Substitutions in a minibinder against a Selenomonadales histidine kinase

The target is a histidine kinase from Selenomonadales, shown here as a sequence that may be only one of its domains.

Target sequence: MAVELRPPELDYLGLVAAMEKYIINFNNQNSLNVEFTPPLEKLNMSNNTAVSLYRILQESMTNIVMHANAHNVYIMIKKVDSSIYMQIQDDGQGMGENAVEIARGKNRLGLFGMQERAELLDGVLNIDSTPGNGTRITVILPIGSEEC
Starting binder sequence: SPLSEEERKRRFARAILTRAIEVLAETGNVTGVRAAIARLREGEFELQKEFVRELAHSLSPEQLARLLEIVEEEKEFFDRIVGAYRRKRGIPQ

Backbone model:
Amino acid sequence: MAVELRPPELDYLGLVAAMEKYIINFNNQNSLNVEFTPPLEKLNMSNNTAVSLYRILQESMTNIVMHANAHNVYIMIKKVDSSIYMQIQDDGQGMGENAVEIARGKNRLGLFGMQERAELLDGVLNIDSTPGNGTRITVILPIGSEEC
Amino acid sequence: SPLSEEERKRRFARAILTRAIEVLAETGNVTGVRAAIARLREGEFELQKEFVRELAHSLSPEQLARLLEIVEEEKEFFDRIVGAYRRKRGIPQ
């Protein structure tokens, strides 16, 4: 089993700062333009929610580098009610609706894993992709509560 | 002096629309326009129609119509995704 090691950045920085650091390091290693829109307000959330969002971001960015042939990526995160709403959108080649479902069913691009992370926290993960219009991953997770 | 919540919403919606117009006028990049508009929170989508004609002087009529269409599409998407989440969580609409 791939042990989900908690990123040290989350222990020291919180989710938003860890995302910023990841994106900066990512940009230094790739020729992709990544635009991150931080939240208007401070986000508080459970450790499980933060780890899940961070891993979804990492998997999404890996997919974009490996498969999207994108030039730009737009990442935003905000609070909606008592939940965290995160979106990752690229302007790459995209996939057809059938290709997305086939990839998820075969656990390609980590899509099943991302969906499973969201479901474990009673959240929602949506993948919207059409040829020529890139791929958009949207996830909503409850803020949650730390185990006592 | 602190802004009222309504004024903060209006300033945010105006900033997002201004960014979306800039992206559309400079590049024609529909994905970037959607991404800018996607930053809007629940309730703020309704503010954008009043700003579109005020701020869209740099757009052709076709570009303006397309921008208005994208705003509506993003509202529908947001409502659908958030609605699905609320139903899953048992949260009232």

Structures and outcomes alike are in silico predictions, with binding judged from a model's interface score; nothing here has been measured.

1. Problem: Does R39E together with R41E, at the end of helix 2 and in the loop after it, make the binder–target association less stable than in the parent, the best design so far?
Solution: Yes, the association is predicted to become much less stable, so the starting design remains the parent. There, binder R39 packs against target T37, while R41 only grazes target L40 and K78. The model cannot place the variant reliably, so its new contacts cannot be read. The known contacts do not explain the loss: on charge alone, acids near target K78 might have been expected to help.

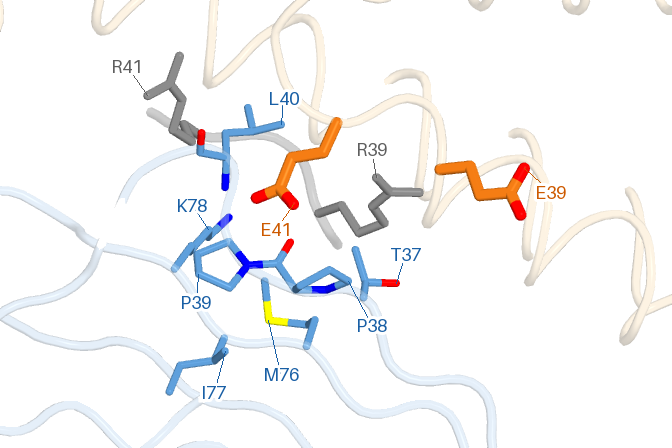
R39E and R41E, laid onto the parent's pose near target T37, L40 and K78, with the old side chains gray, the new ones orange and the target's residues blue. Only one of the repeated predictions is pictured each time, with dashes for its possible hydrogen bonds; the text goes by what most predictions agree on, which may be fewer bonds.

2. Problem: Consider V82E, R86F, K88I and R89K, all on helix 4. Do they raise, lower, or preserve binding to the target?
Solution: They are predicted to lower it greatly, and the parent stays. In the parent, binder R86 forms a salt bridge with target D81, K88 packs on D122 and G123, R89 packs on D122 and P142, and V82 lightly touches V80, Y85 and I140. The variant has no dependable pose. One likely factor is that F86 and I88 remove two positive charges that sit beside target acids.

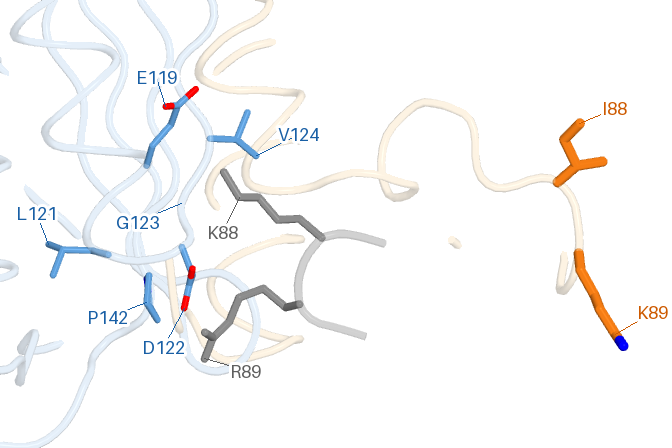
K88I and R89K, laid onto the parent's pose near target E119, D122, G123 and P142.

3. Problem: If it isn't too much trouble, could you let me know whether E42W, in the loop after helix 2, with E74D, on helix 4, is likely to hurt the interaction with the target?
Solution: Yes, it likely hurts it badly, and the parent is kept. Binder E42 sits near the like charge of target D81; W42 packs on target M76 and Y85 instead. E74 holds a salt bridge with target R136, which the shorter D74 only brushes. Hydrogen bonds also disappear from N29 to target Y74, and from the backbones of A38 and L40 to target K78. The new ring contacts probably do not repay these losses.

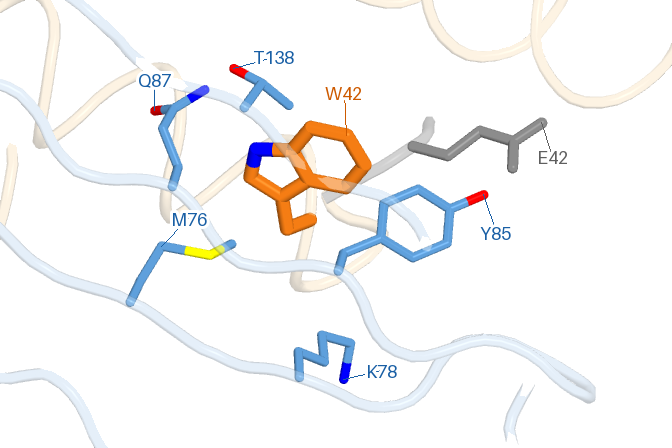
E42W near target M76, K78 and Y85, with the old binder laid onto the new pose.

4. Problem: Is the set F12M (helix 1), A35K (helix 2), L40K (loop) and R86G (helix 4) a gain-of-affinity change?
Solution: No, it is predicted to reduce affinity sharply, so nothing is carried forward. In the parent, F12 packs on target L40, A35 packs on target Y74, the backbone of L40 hydrogen-bonds to target K78, and R86 pairs with target D81. The variant's pose is too uncertain to show what replaces them. Glycine has no side chain with which to keep the D81 salt bridge, which plausibly contributes.

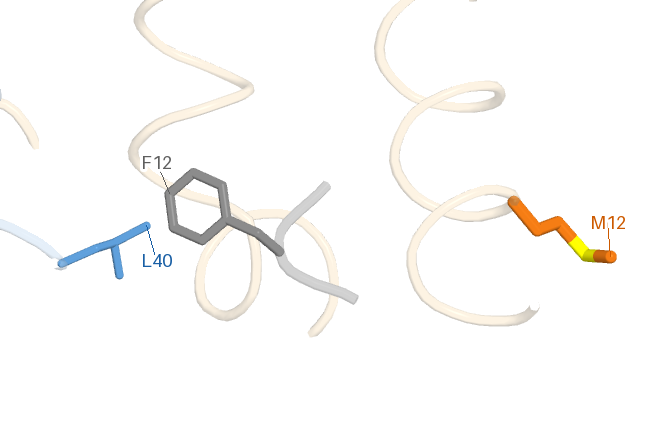
F12M, laid onto the parent's pose near target L40.

5. Problem: I would like to ask, if you don't mind, whether A35Q and R39E on helix 2, with V82R and R86M on helix 4, are bad news for the binding of the binder.
Solution: Yes, the model expects very bad news, and the parent stands. Yet the contacts look respectable. Q35 keeps target Y74, adds M76 and hydrogen-bonds to Q87. E39 still packs on target T37 and gains a hydrogen bond to it. R82 takes over the salt bridge with target D81, while M86 holds nothing steadily. Binder Y85 also reaches target L141. These contacts do not explain the result.

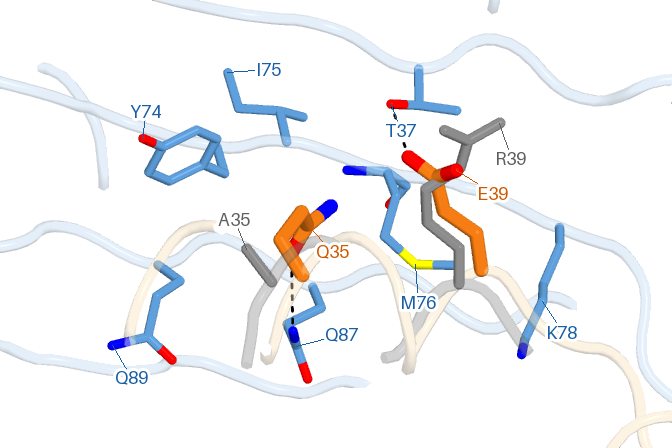
A35Q and R39E near target T37, Y74, M76 and Q87.

6. Problem: Does the combination of R19L (helix 1), A35L (helix 2), F77E and F78Q (both helix 4) make the binder–target association less stable?
Solution: Yes, the association is predicted to become less stable, though the drop is smaller than in the variants above; the parent stays. Position 19 has no steady target contact before or after. L35 keeps target Y74 and adds M76, and I81 gains T138. E77 forms a salt bridge with target R136 but sits near the like charge of D128 and gives up packing on T138. Q78 keeps target Y85 but loses V80. Replacing two aromatic rings with polar chains is a likely cost.

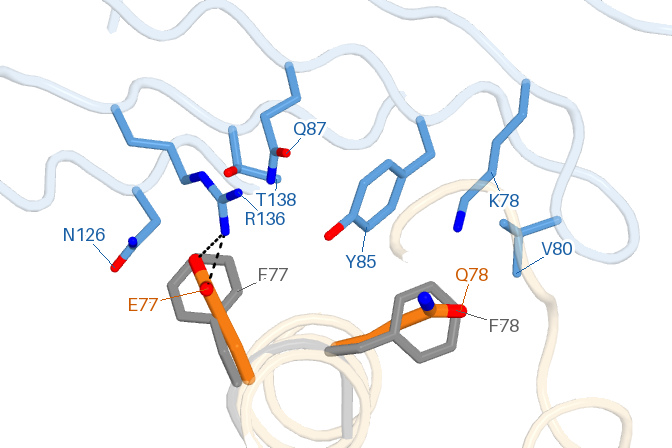
F77E and F78Q near target V80, Y85, R136 and T138.

7. Problem: Consider E74D and F78Y, both on helix 4. Do they raise, lower, or preserve binding to the target?
Solution: They are predicted to lower it by a wide margin, leaving the parent unchanged. The parent's E74 forms a salt bridge with target R136, and its F78 packs on target V80 and Y85. No trustworthy pose shows what follows. Aspartate is shorter than glutamate, so it may reach R136 less well, but the tyrosine could equally be at fault.

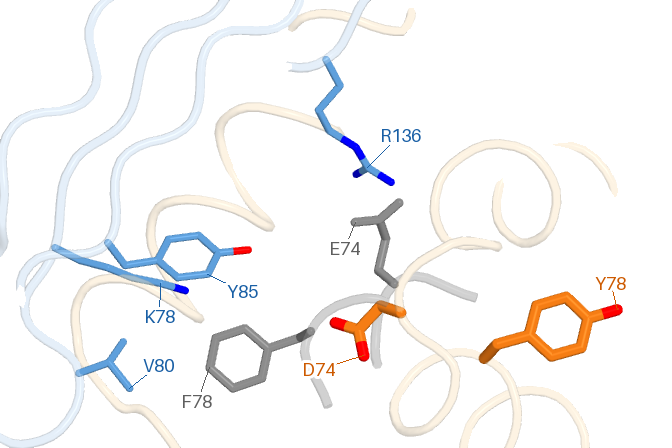
E74D and F78Y, laid onto the parent's pose near target V80, Y85 and R136.

8. Problem: If it isn't too much trouble, could you let me know whether F77Y with I81T, on helix 4, is likely to hurt the interaction with the target?
Solution: No, it should actually help, by the model's estimate. F77 packs on target R136 and T138; Y77 keeps both, adds D128, and hydrogen-bonds to N126 and T138. T81 still packs on target N126 but gives up I140. Binder Y85 gains target L141 and K88 gains V124. Tyrosine probably suits this spot because it keeps the ring and adds a polar group among polar neighbors, though I81T came with it. Both substitutions carry forward into the new parent.

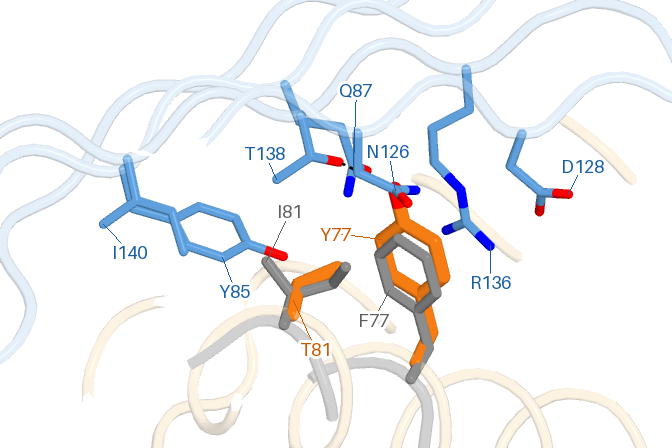
F77Y and I81T near target N126, D128, R136, T138 and I140.

9. Problem: Is R34W, on helix 2, joined with Y85I, on helix 4, a gain-of-affinity change?
Solution: No, it is predicted to reduce affinity severely, so the parent keeps Y77 and T81 and takes on neither change. Binder R34 lies near the like charge of target R136. Binder Y85 packs on a broad patch: target S83, G123, V124, I140, L141 and P142. The variant's placement is unreliable. Isoleucine is smaller and has no ring, so it probably covers less of that patch.

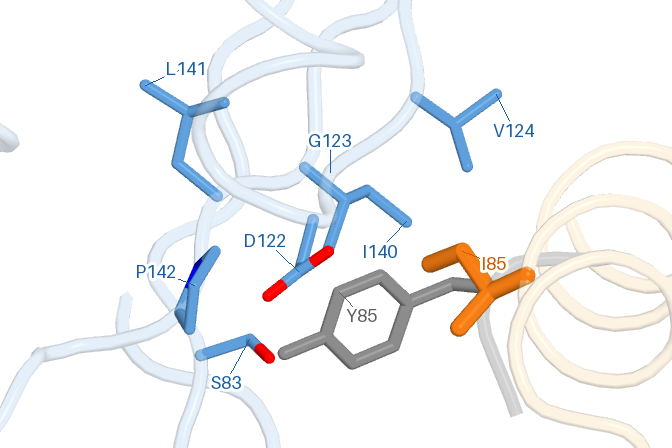
Y85I near target S83, G123, V124, I140 and P142.

10. Problem: I would like to ask, if you don't mind, whether R34N, on helix 2, and T81Y, on helix 4, are bad news for the binding of the binder.
Solution: Yes, very bad news is predicted, and the parent remains. N34 removes the like charge near target R136 and only skims Q89 and R136. Y81 still packs on target N126 and gains a hydrogen bond to D128. Elsewhere, though, N29 loses its hydrogen bond to target Y74, Y77 loses the one to N126, and binder Y85 leaves L141. The much larger side chain at 81 may disturb its neighbors.

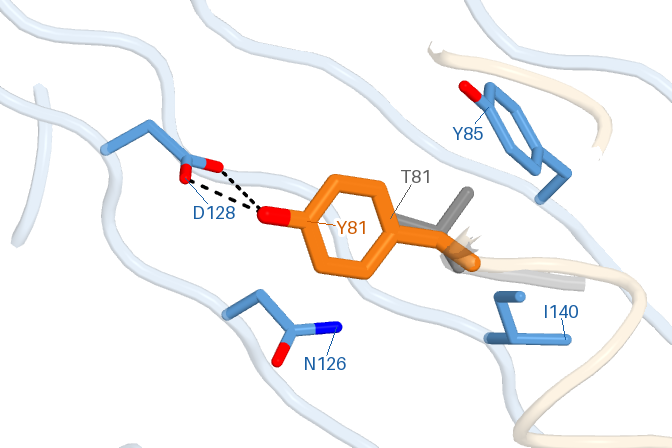
T81Y near target Y85, N126, D128 and I140.

11. Problem: Does T31R with A35L, both on helix 2, make the binder–target association less stable?
Solution: Yes, the association is predicted to become far less stable; neither change is kept. R31 still packs on target Y74 and D91, loses Q89, and hydrogen-bonds to the backbone of N133. L35 keeps target Y74 and adds M76. F78 gains K78 and T81 gains T138, while binder Y85 loses L141. Gains outnumber losses, so the contacts do not account for the outcome.

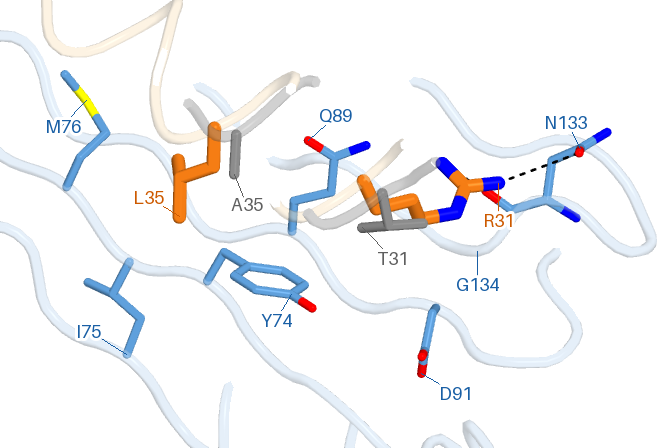
T31R and A35L near target Y74, M76, D91 and N133.

12. Problem: Consider N29Y (loop), R39L (helix 2), Y85L and R89A (both helix 4). Do they raise, lower, or preserve binding to the target?
Solution: They are predicted to lower it drastically, and the parent holds. There, N29 hydrogen-bonds to target Y74, R39 packs on T37, binder Y85 covers the patch from S83 to P142, and R89 packs on P142 and pairs with D122. The model settles on no clear pose for the variant. Alanine cannot form the D122 salt bridge, a probable part of the loss.

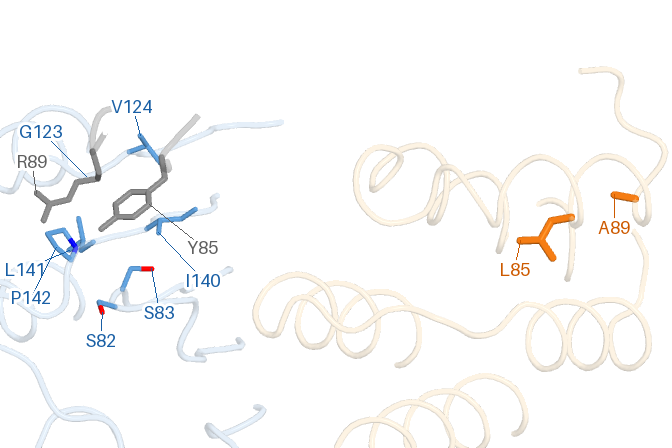
Y85L and R89A, laid onto the parent's pose near target S83, G123, V124, I140 and P142.

13. Problem: If it isn't too much trouble, could you let me know whether R39S, on helix 2, with Y77W, on helix 4, is likely to hurt the interaction with the target?
Solution: Yes, it likely hurts it a great deal, so the parent is unchanged. S39 merely grazes target T37, M76 and K78. W77 packs on target N126, D128 and R136 and keeps the hydrogen bond to T138, but loses the one to N126. R19 gains a salt bridge with target E35, F78 gains K78, and binder Y85 hydrogen-bonds to S83; T81 loses N126 and Y85 loses L141. Tryptophan's bulk may fit less well than tyrosine.

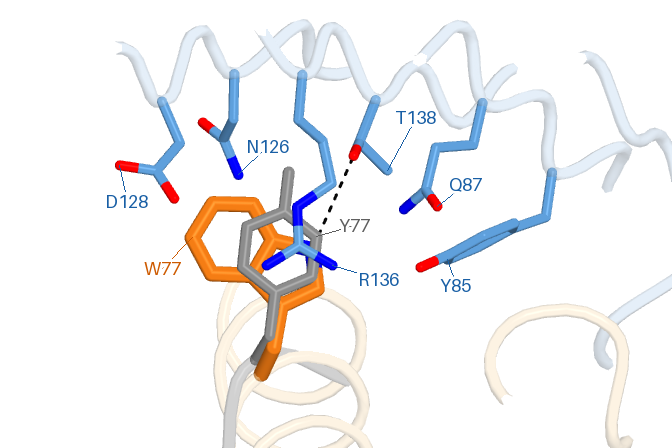
Y77W near target N126, D128, R136 and T138.

14. Problem: Is Y85L with R86H, side by side on helix 4, a gain-of-affinity change?
Solution: No, it is predicted to reduce affinity heavily, and the parent stays. L85 keeps target G123, V124 and I140 but drops S83, L141 and P142. H86 only touches target D81 lightly where R86 had a salt bridge. The whole pose shifts, Y77 loses its hydrogen bond to target N126, and T81 no longer packs there. Losing the firm charge pairing with D81 is a plausible cause, alongside the smaller side chain at 85.

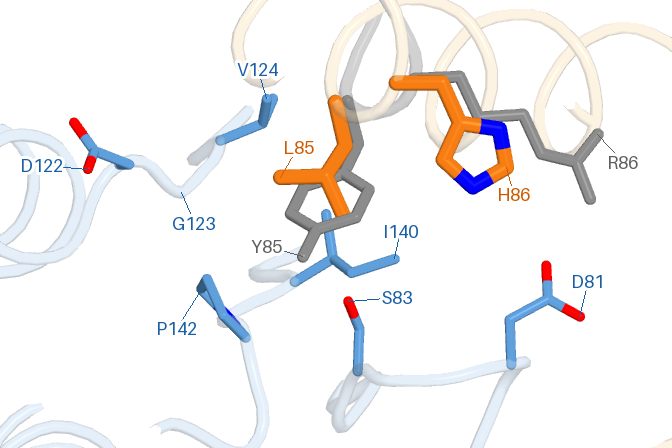
Y85L and R86H near target D81, S83, V124, I140 and P142.

15. Problem: I would like to ask, if you don't mind, whether Y77L, T81D, Y85W and R86M, all on helix 4, are bad news for the binding of the binder.
Solution: Yes, the prediction is very bad news, and none is adopted. The parent's Y77 hydrogen-bonds to target N126 and T138, T81 packs on N126, binder Y85 covers the S83-to-P142 patch, and R86 pairs with D81. The variant has no pose firm enough to interpret. Leucine and methionine cannot replace the hydrogen bonds of Y77 or the charge of R86, which probably matters.

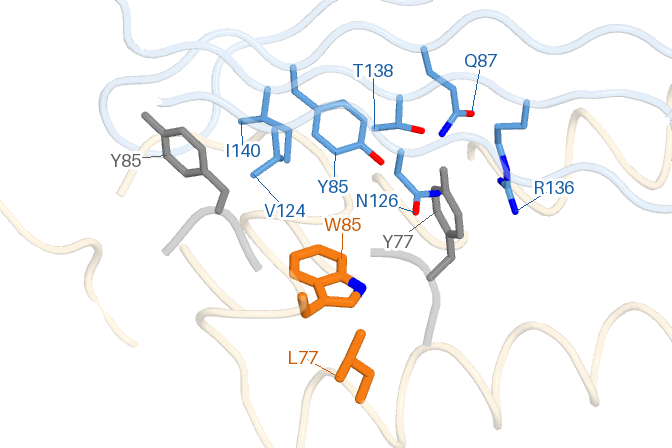
Y77L and Y85W, laid onto the parent's pose near target V124, N126, R136, T138 and I140.

16. Problem: Does the set R41N (loop), Q48A (helix 3), T81I and Y85H (both helix 4) make the binder–target association less stable?
Solution: No, the association is predicted to become more stable. N41 packs on target K78, and its side chain hydrogen-bonds to the backbone of K79; R41 had only brushed L40. Position 48 touches nothing steadily either way. I81 keeps target N126 and adds Y85. H85 hydrogen-bonds to target S83 and keeps I140 and P142, but leaves G123, V124 and L141. R34 is no longer close to R136, and K88 stops packing on G123 and V124. Histidine may suit position 85 by being both aromatic and polar, but no single change can be credited. All four carry forward.

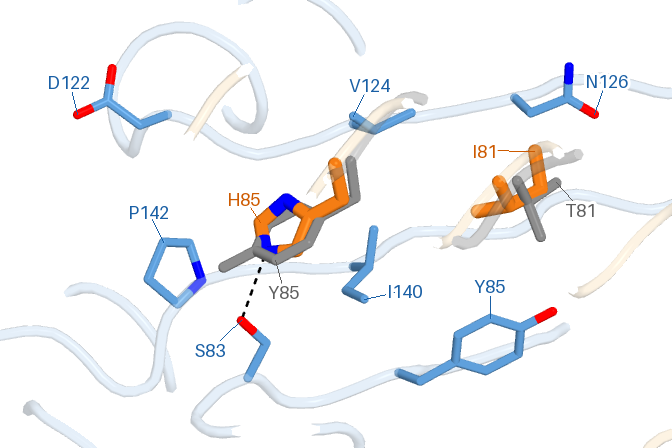
T81I and Y85H near target S83, Y85, N126, I140 and P142.

This last variant is the overall best, predicted to bind far better than the start. It differs from the start by R41N, Q48A, F77Y and Y85H; position 81 went to threonine and returned to isoleucine.

Final binder sequence: SPLSEEERKRRFARAILTRAIEVLAETGNVTGVRAAIARLNEGEFELAKEFVRELAHSLSPEQLARLLEIVEEEKEYFDRIVGAHRRKRGIPQ

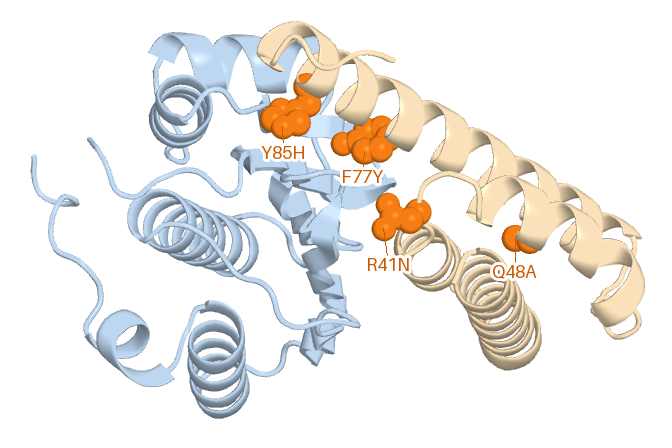
The whole final complex, with the target pale blue, the binder pale orange and the side chains that differ from the start shown as orange spheres.

What does this target want from a binder? Every variant changed at least two positions, so these lessons are what the predictions favor, not proof about any one residue.

Helix 4 carries much of the interface. At 77, the predictions favor tyrosine, an aromatic ring that can also hydrogen-bond to target N126 and T138; variants with glutamate, tryptophan or leucine there all fell. At 78, phenylalanine against target V80 and Y85 is best left alone. At 81, isoleucine or threonine appears in the better designs, while tyrosine and aspartate appear only in losing ones. At 85, an aromatic side chain that can also hydrogen-bond looks best: tyrosine served well and histidine came with a gain, whereas isoleucine, leucine and tryptophan came with losses.

Charge matters too. Keep arginine at 86 for target D81 and glutamate at 74 for target R136; every variant that altered either was predicted to be worse. Keep K88 and R89 near the acidic residues E119 and D122.

On helix 2 and its loop, the predictions favor a small alanine at 35 and arginine at 39, though the contacts do not fully say why. Asparagine at 41 looks useful for reaching the backbone of target K79. Avoid trading away the hydrogen bonds to target Y74 and K78 for bulk nearby, and do not count contacts alone: several variants gained them and were still predicted to bind far worse.